Engineer: The target is a DUF4279 domain-containing protein from Alteromonadales.

Target sequence: MPIYIKVEGSEETIATLSKGVWDLPSQIKELESWIFENSSNLPSSNYIADVGFSIRENACGGGAILSPKAMSLMGKLGVKLYLSEYGE

Starting antibody Fv, numbered sequentially along each of its heavy (HC) and light (LC) chains: VH: QVQLVQSGAEVKKPGASVKVSCKASGYTLKNQTIHWVRQAPGQGLEWMGYIFTVNGQTSYHQNFKDRVTMTRDTSISTAYMELSRLRSDDTAVYYCARMTVTSSSDSSKNIWGQGTTVTVSS VL: DIVMSQSPSSLSASVGDRVTITCKSSQSLLLLPDVDSFLAWYQQKPGKSPKLLIYWASSRESGVPDRFSGSGSGTDFTLTISSLQPEDFATYYCQQYYDGYTFGQGTKLEIK

Computed backbone of the complex, before any changes:
């Protein structure tokens, strides 16, 4: 499922990432790259990064890592992470 | 090519207002932060504020807060800066800019308009 | 407001010289130790719009020659030109983008 980046109260999506990608680790990696690339272009506001991902049958307790750098930049910008899991 | 094209030079009297336009060419003025920066003759760059085109959110430097209004019209890809109650020390070149910083090789990341000279004189 | 102070206000140098310009911030521009400081350097030639040289304190913008380098963190920053060229005649500005987007007052570099 794509990641949708939105401003709260706006119906317009400002970015769509990870089209056709459903695994959380790949999605978080792409989200981090986008944050690093765009953090200077965005004012502090109320953003939502809406991540819908599939539960992987063979994940074995693995997950995604969100780096301190990304979390700090998201905090400064006001980016909330909305995570939605989907069953098969 | 991606450009910011500004309106032409203006001559104003003290007490008047000026409205400078900044039109995006080669892309749509959506999802952008457009900054306004001025430079008086022989002086440095002075950041005035920005407008976020998604929702019209603005932030103004305290020195301009009482006199500046920044707006946008996304249907014609244009941002505006209006400065009221002009005085002689408002004489400057006014720039609009997109100040994106990145490691990407995208050539449209840091773009400045050509500048608009505003002269305020009796 | 975050105030940016540059030094010197002007300087003259010869082609081939090493030139150093400093910039001080009234507040730290560092969010976390592993996040680069919110500091950029711009070059402006007479009659032209400013051109970005350095961002995140030390990262060179695409197309900027290797002789330009940025250093520093937190409140103290330096732009260095390792071997001055004739085309480097310009005014240089630091800019913070931690809170607002304020510039230093500029440093005019004249080539002898």
């Amino acid at each position: 499922m794509p990641i949708y980046i939105k401003v709260e109260g706006s119906e317009e999506t400002i970015a769509t990432l990870s089209k056709g990608v459903w695994d959380l680790p790949s999605q978080i990696k792409e989200l981090e790259s986008w944050i690093f690339e765009n953090s200077s272009n965005l004012p502090s506001s109320n953003y939502i990064a809406d991540v819908g991902f599939s539960i992987r049958e063979n994940a074995c307790g693995g997950g995604a890592i969100l780096s301190p750098k990304a979390m700090s930049l998201m905090g400064k910008l006001g980016v909330k992470l909305y995570l939605s899991e989907y069953g098969e | 090519q991606v450009q910011l094209v500004q309106s032409g030079a203006e001559v104003k009297k003290p007490g008047a207002s000026v409205k400078v336009s900044c039109k995006a060419s080669g892309y749509t003025l959506k999802n952008q932060t457009i900054h306004w920066v001025r430079q008086a003759p022989g002086q440095g760059l002075e950041w005035m504020g920005y407008i976020f085109t998604v929702n019209g959110q603005t932030s103004y430097h305290q020195n301009f807060k009482d006199r500046v209004t920044m707006t946008r019209d996304t249907s014609i890809s244009t941002a505006y800066m209006e400065l009221s109650r002009l005085r002689s020390d408002d004489t400057a070149v006014y720039y609009c800019a997109r100040m994106t910083v990145t490691s990407s090789s995208d050539s449209s990341k840091n773009i400045w308009g050509q500048g608009t000279t505003v002269t305020v004189s009796s | 407001d975050i105030v940016m102070s540059q030094s010197p206000s002007s300087l003259s140098a010869s082609v081939g010289d090493r030139v150093t310009i400093t910039c001080k911030s009234s507040q730290s521009l560092l969010l976390l130790p592993d996040v680069d400081s919110f500091l950029a350097w711009y070059q402006q030639k007479p009659g032209k719009s400013p051109k970005l040289l350095i961002y995140w304190a030390s990262s060179r913008e695409s197309g900027v020659p290797d002789r330009f380098s940025g250093s520093g963190s937190g409140t103290d920053f330096t732009l260095t030109i390792s071997s001055l060229q004739p085309e480097d005649f310009a005014t240089y500005y630091c800019q913070q983008y931690y809170d607002g987007y304020t510039f230093g007052q500029g440093t005019k570099l004249e080539i002898k």

Analyst: Every structure and mutation effect here is inferred from computational predictions rather than measured.

Engineer: What does HC Y50K do in CDR-H2?

Analyst: It is predicted to weaken binding greatly. The tyrosine rests against target P43, and with lysine the complex has no reliable modelled arrangement. An aromatic ring offers proline a broad, flat surface, which a flexible, charged chain probably cannot replace.

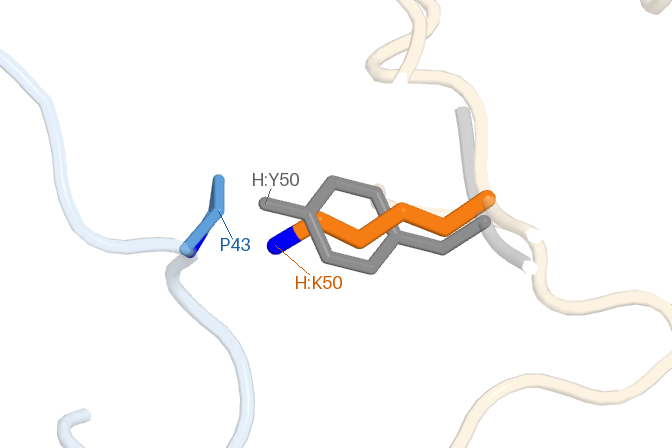
HC Y50K is overlaid on the earlier pose beside target P43, with the old side chain gray, the new one orange and the target blue. In every panel, a dashed line is a polar contact in that particular model; the discussion ignores those that don't recur across predictions.

Engineer: How about HC K109H, in CDR-H3?

Analyst: Predicted binding is essentially unchanged, so lysine stays. It only grazes target E37, and histidine makes no consistent contact. Despite the opposite charges, that glancing contact seems to contribute little.

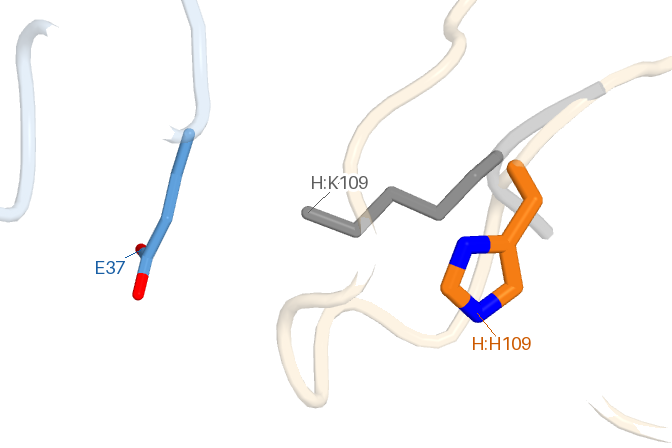
HC K109H is shown with target E37.

Engineer: What happens with HC Q57Y, in CDR-H2?

Analyst: The modelled interaction gets much weaker. Glutamine hydrogen-bonds to a target loop, at S45 and the backbone of S44, whereas the mutant cannot be placed with confidence. Tyrosine is probably too bulky and rigid to reproduce the amide's bonding geometry.

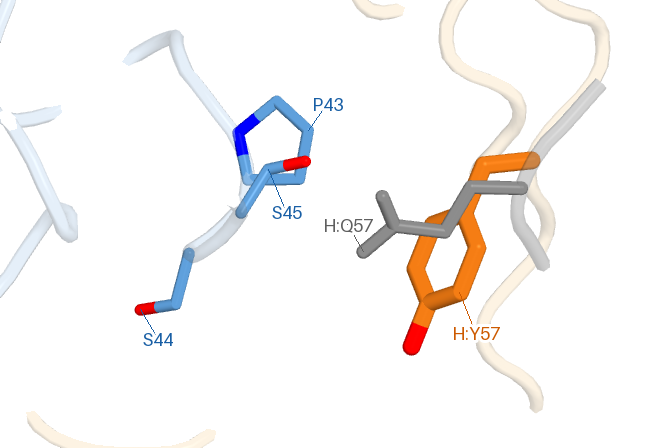
HC Q57Y is shown with target P43, S44 and S45.

Engineer: And HC Y50N/LC Y97N together?

Analyst: That is a large predicted loss. HC Y50 lies against target P43 and LC Y97, in CDR-L3, against target S40; with both replaced, the docking becomes uncertain. The small amides may leave those surfaces uncovered, though I cannot divide the loss between the mutations.

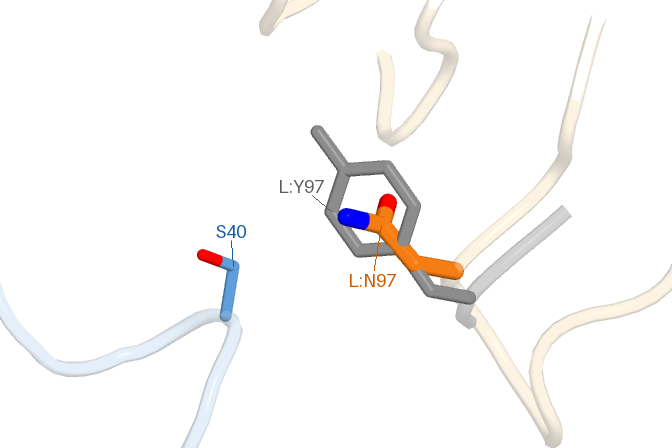
LC Y97N is shown with target S40.

Engineer: What about HC R98Q, at the base of CDR-H3?

Analyst: It is computed to be neutral and is not kept. Neither arginine nor glutamine steadily touches the target. A hydrogen bond appears elsewhere, between HC N31 and the backbone of target I14, without shifting the outcome.

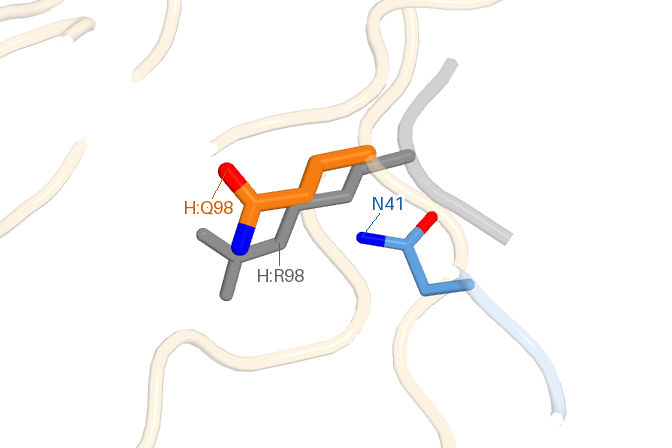
HC R98Q is shown with target N41.

Engineer: How does HC F52N fare in CDR-H2?

Analyst: It is computed to be highly unfavorable. Phenylalanine nestles among target V7, L42, P43 and Y47, a largely hydrophobic patch formed by strand and loop residues. Asparagine yields no dependable binding mode, presumably because it is too small and polar to cover that patch.

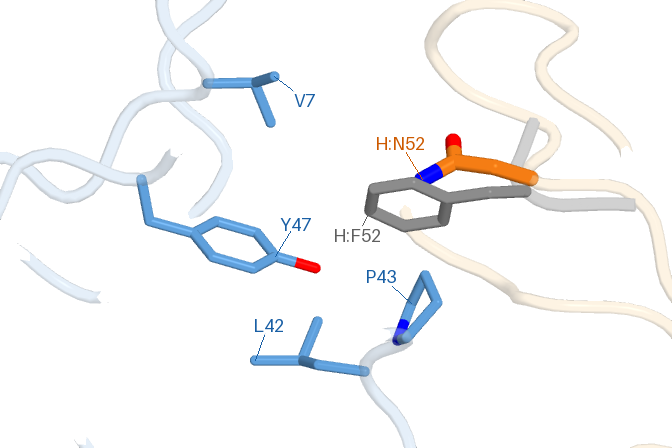
HC F52N is overlaid on the earlier pose with target V7, L42, P43 and Y47.

Engineer: What does LC V35D do in CDR-L1?

Analyst: It is predicted to strengthen binding, and this mutant becomes the baseline. Valine simply leans on K69 in a target helix. Aspartate keeps that contact and adds a salt bridge, and neighboring LC D36 now pairs with the same lysine. Charge complementarity is the likely reason for the gain.

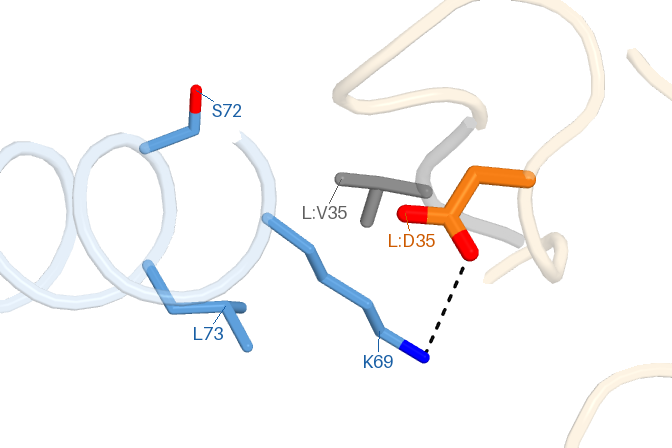
LC V35D is shown with target K69, S72 and L73.

Engineer: And LC L31D, in the same loop?

Analyst: Predicted binding falls sharply. Leucine lies across target S72, L73 and K76, and aspartate leaves the complex without a trustworthy placement. Although a lysine is nearby here too, this position probably needs nonpolar bulk against target L73 and the hydrocarbon stem of K76.

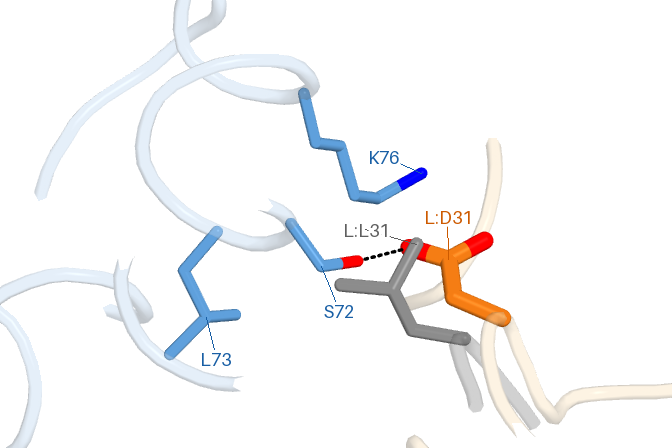
LC L31D is shown with target S72, L73 and K76.

Engineer: What comes of HC N31T, in CDR-H1?

Analyst: The modelled interaction stays about as strong, so the baseline stands. In that baseline, asparagine touches target I14 and hydrogen-bonds to its backbone. Threonine keeps only the packing, suggesting that the bond is dispensable.

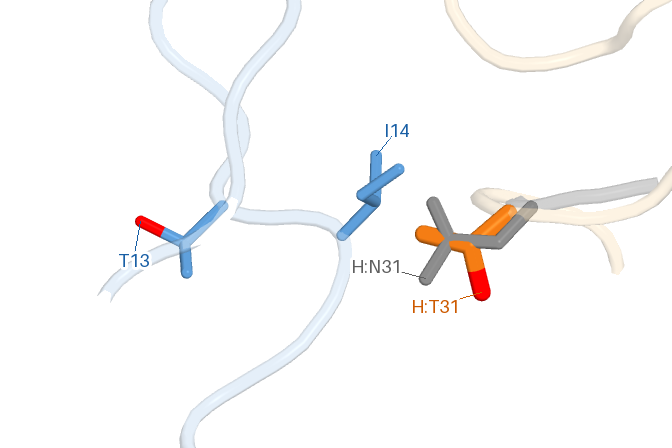
HC N31T is shown with target T13 and I14.

Engineer: What about HC N31I/S104G?

Analyst: There is no appreciable predicted change, and neither mutation is kept. Isoleucine also stays against target I14 while giving up the backbone bond. In CDR-H3, HC position 104 only skims target E37 as either serine or glycine, so there appears to be little to lose.

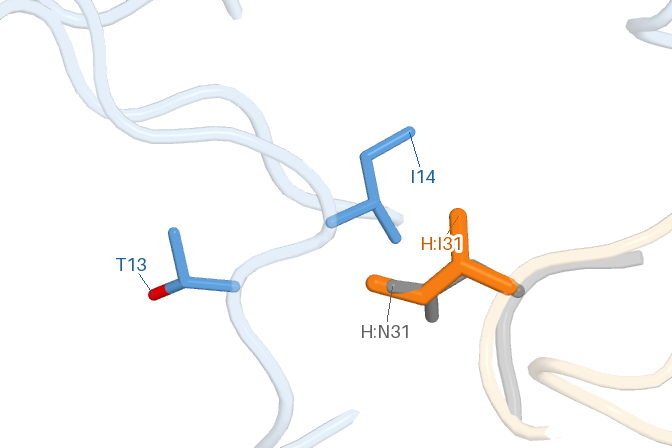
HC N31I is shown with target T13 and I14.

Engineer: How does HC V54P/T102A turn out?

Analyst: It is a predicted gain, and both mutations enter the baseline. In CDR-H2, valine touches target V7 and I14, while proline keeps only I14. Next door, however, HC N55 gains a hydrogen bond to the backbone of target E8 and settles against G9. Proline may hold the loop in a shape that suits this neighbor. In CDR-H3, threonine brushes target E37, and alanine brushes F36 and E37. Neither mutation appears alone, so the credit belongs to the pair.

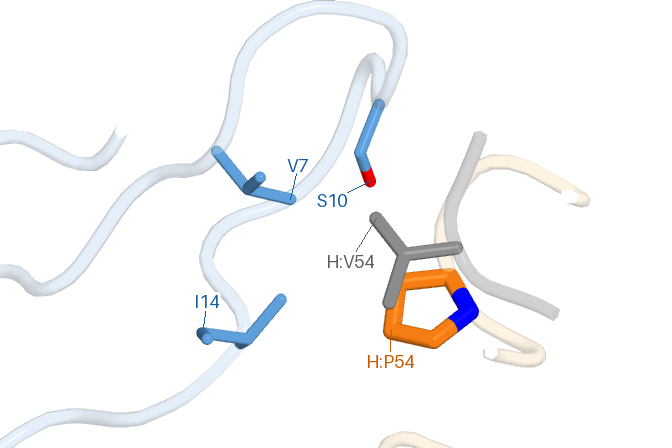
HC V54P is shown with target V7, S10 and I14.

Engineer: What does HC V101N do in CDR-H3?

Analyst: Computed binding holds about level, and valine stays. Valine both rests on target S40 and hydrogen-bonds to it through the binder's backbone. Asparagine loses the packing but retains the bond, which needs no particular side chain and may explain the tolerance.

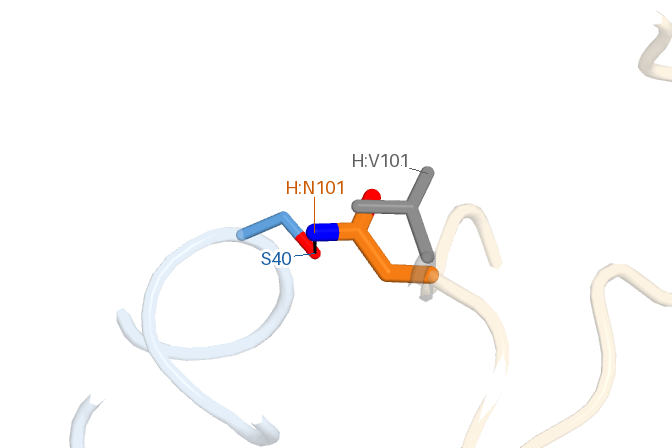
HC V101N is shown with target S40.

Engineer: And HC F52V?

Analyst: It is predicted to weaken binding severely. The ring's contacts with target V7, L42, P43 and Y47 give way to an uncertain docking. Since nonpolar valine fares poorly just as asparagine does, the patch seems to need size and shape as well as hydrophobicity.

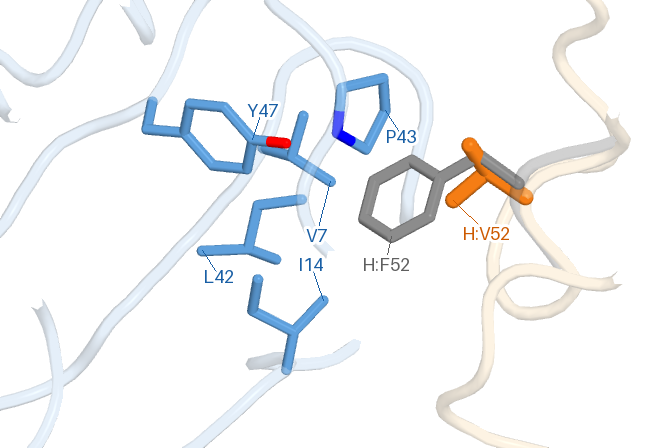
HC F52V is overlaid on the earlier pose with target V7, I14, L42, P43 and Y47.

Engineer: What happens with HC N31T/P54L?

Analyst: The pair is computed to be strongly unfavorable. Threonine loses asparagine's hold on target I14. Leucine reaches target V7 and E12 as well as I14, but HC F52 comes away from target V7, and HC N55 from target E8 and G9. HC N31T alone is neutral on an earlier baseline, so I suspect that leucine disturbs CDR-H2, although a joint effect remains possible.

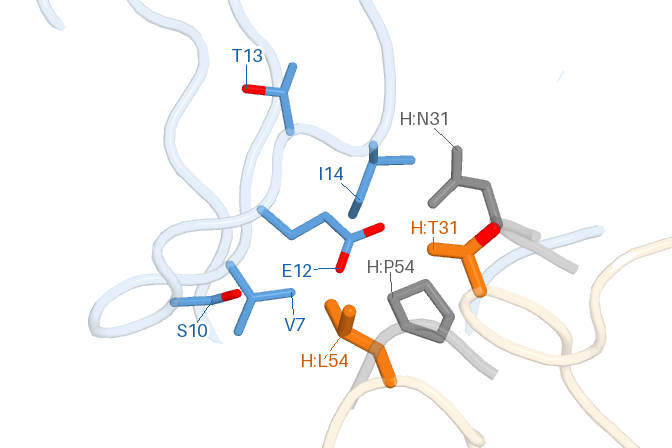
HC N31T/P54L is shown with target V7, S10, E12, T13 and I14.

Engineer: How about HC T100G, in CDR-H3?

Analyst: The modelled interaction gets stronger, making this mutant the baseline. Threonine sits against target N41 and hydrogen-bonds to it, whereas glycine scarcely reaches S40 and N41. Elsewhere, HC K109 gains a hydrogen bond to target N38, and LC F38 loses contact with target L73. These contacts do not clearly explain the gain; glycine may let the loop settle more comfortably.

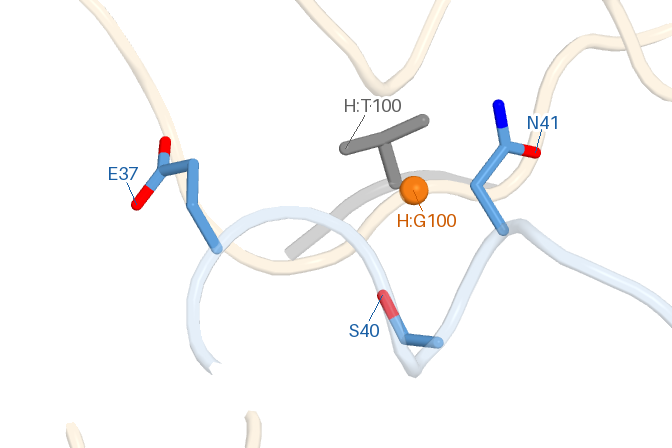
HC T100G is shown with target E37, S40 and N41.

Engineer: What does HC N55L do in CDR-H2?

Analyst: It brings a large predicted loss. Leucine touches target V7 and S10 but gives up asparagine's bond to the E8 backbone and its contact with G9. HC P54 also shifts from target I14 to V7, and HC N31 loses its bond to target I14. The amide probably keeps the loop aligned in a way that nonpolar contact cannot.

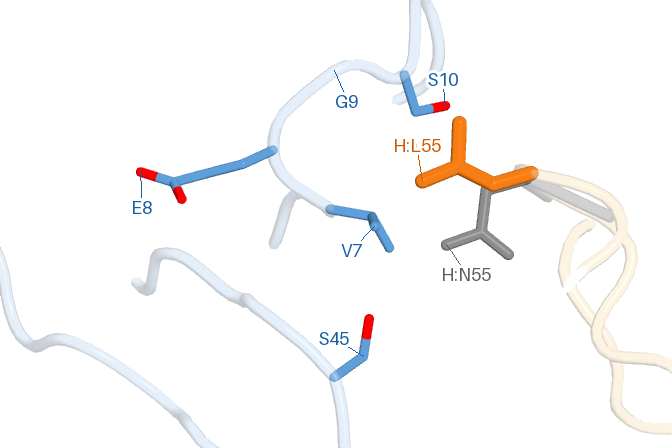
HC N55L is shown with target V7, E8, G9, S10 and S45.

Engineer: Which design ranks highest overall?

Analyst: The mutant carrying LC V35D and HC V54P/T100G/A102 in place of the starting residues, that is, LC V35D with HC V54P/T100G/T102A. It is predicted to bind far more strongly than the start, with a confidently modelled interface.

Its sequence: VH: QVQLVQSGAEVKKPGASVKVSCKASGYTLKNQTIHWVRQAPGQGLEWMGYIFTPNGQTSYHQNFKDRVTMTRDTSISTAYMELSRLRSDDTAVYYCARMGVASSSDSSKNIWGQGTTVTVSS VL: DIVMSQSPSSLSASVGDRVTITCKSSQSLLLLPDDDSFLAWYQQKPGKSPKLLIYWASSRESGVPDRFSGSGSGTDFTLTISSLQPEDFATYYCQQYYDGYTFGQGTKLEIK

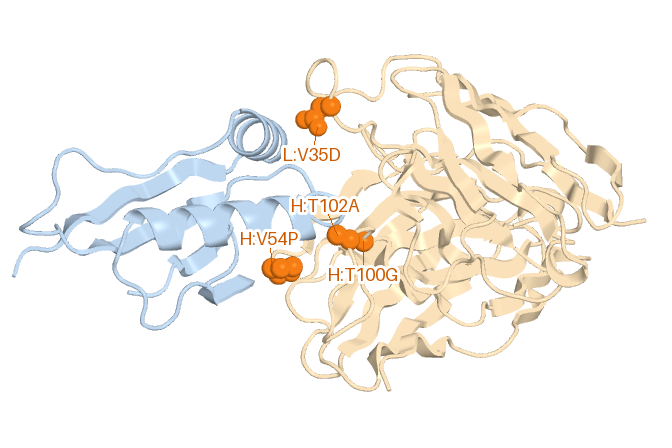
The whole final complex is shown with the target pale blue, the binder pale orange and side chains that differ from the start as orange spheres.

Engineer: What does this target want from a binder?

Analyst: The predictions favor an aromatic core in CDR-H2, with HC F52 on the patch of target V7, L42, P43 and Y47, and HC Y50 against P43. Around it they favor amides that bond to target loops: HC N55 at the E8 backbone and HC Q57 at S44 and S45. Along the target helix, they favor nonpolar LC L31 against S72, L73 and K76, and acidic LC D35 and D36 facing K69.

Loop shape seems to matter too, since glycine is preferred at HC 100, as is HC P54 paired with A102. HC 31, 98, 101, 104 and 109 tolerate the substitutions tried, apart from HC N31T when combined with P54L.

The predictions argue against that combination, against lysine at HC 50, and against replacing HC Y50 and LC Y97 together with asparagine. They also disfavor shrinking HC F52, putting an acid at LC 31, and trading the amides at HC 55 or 57 for more hydrophobic side chains.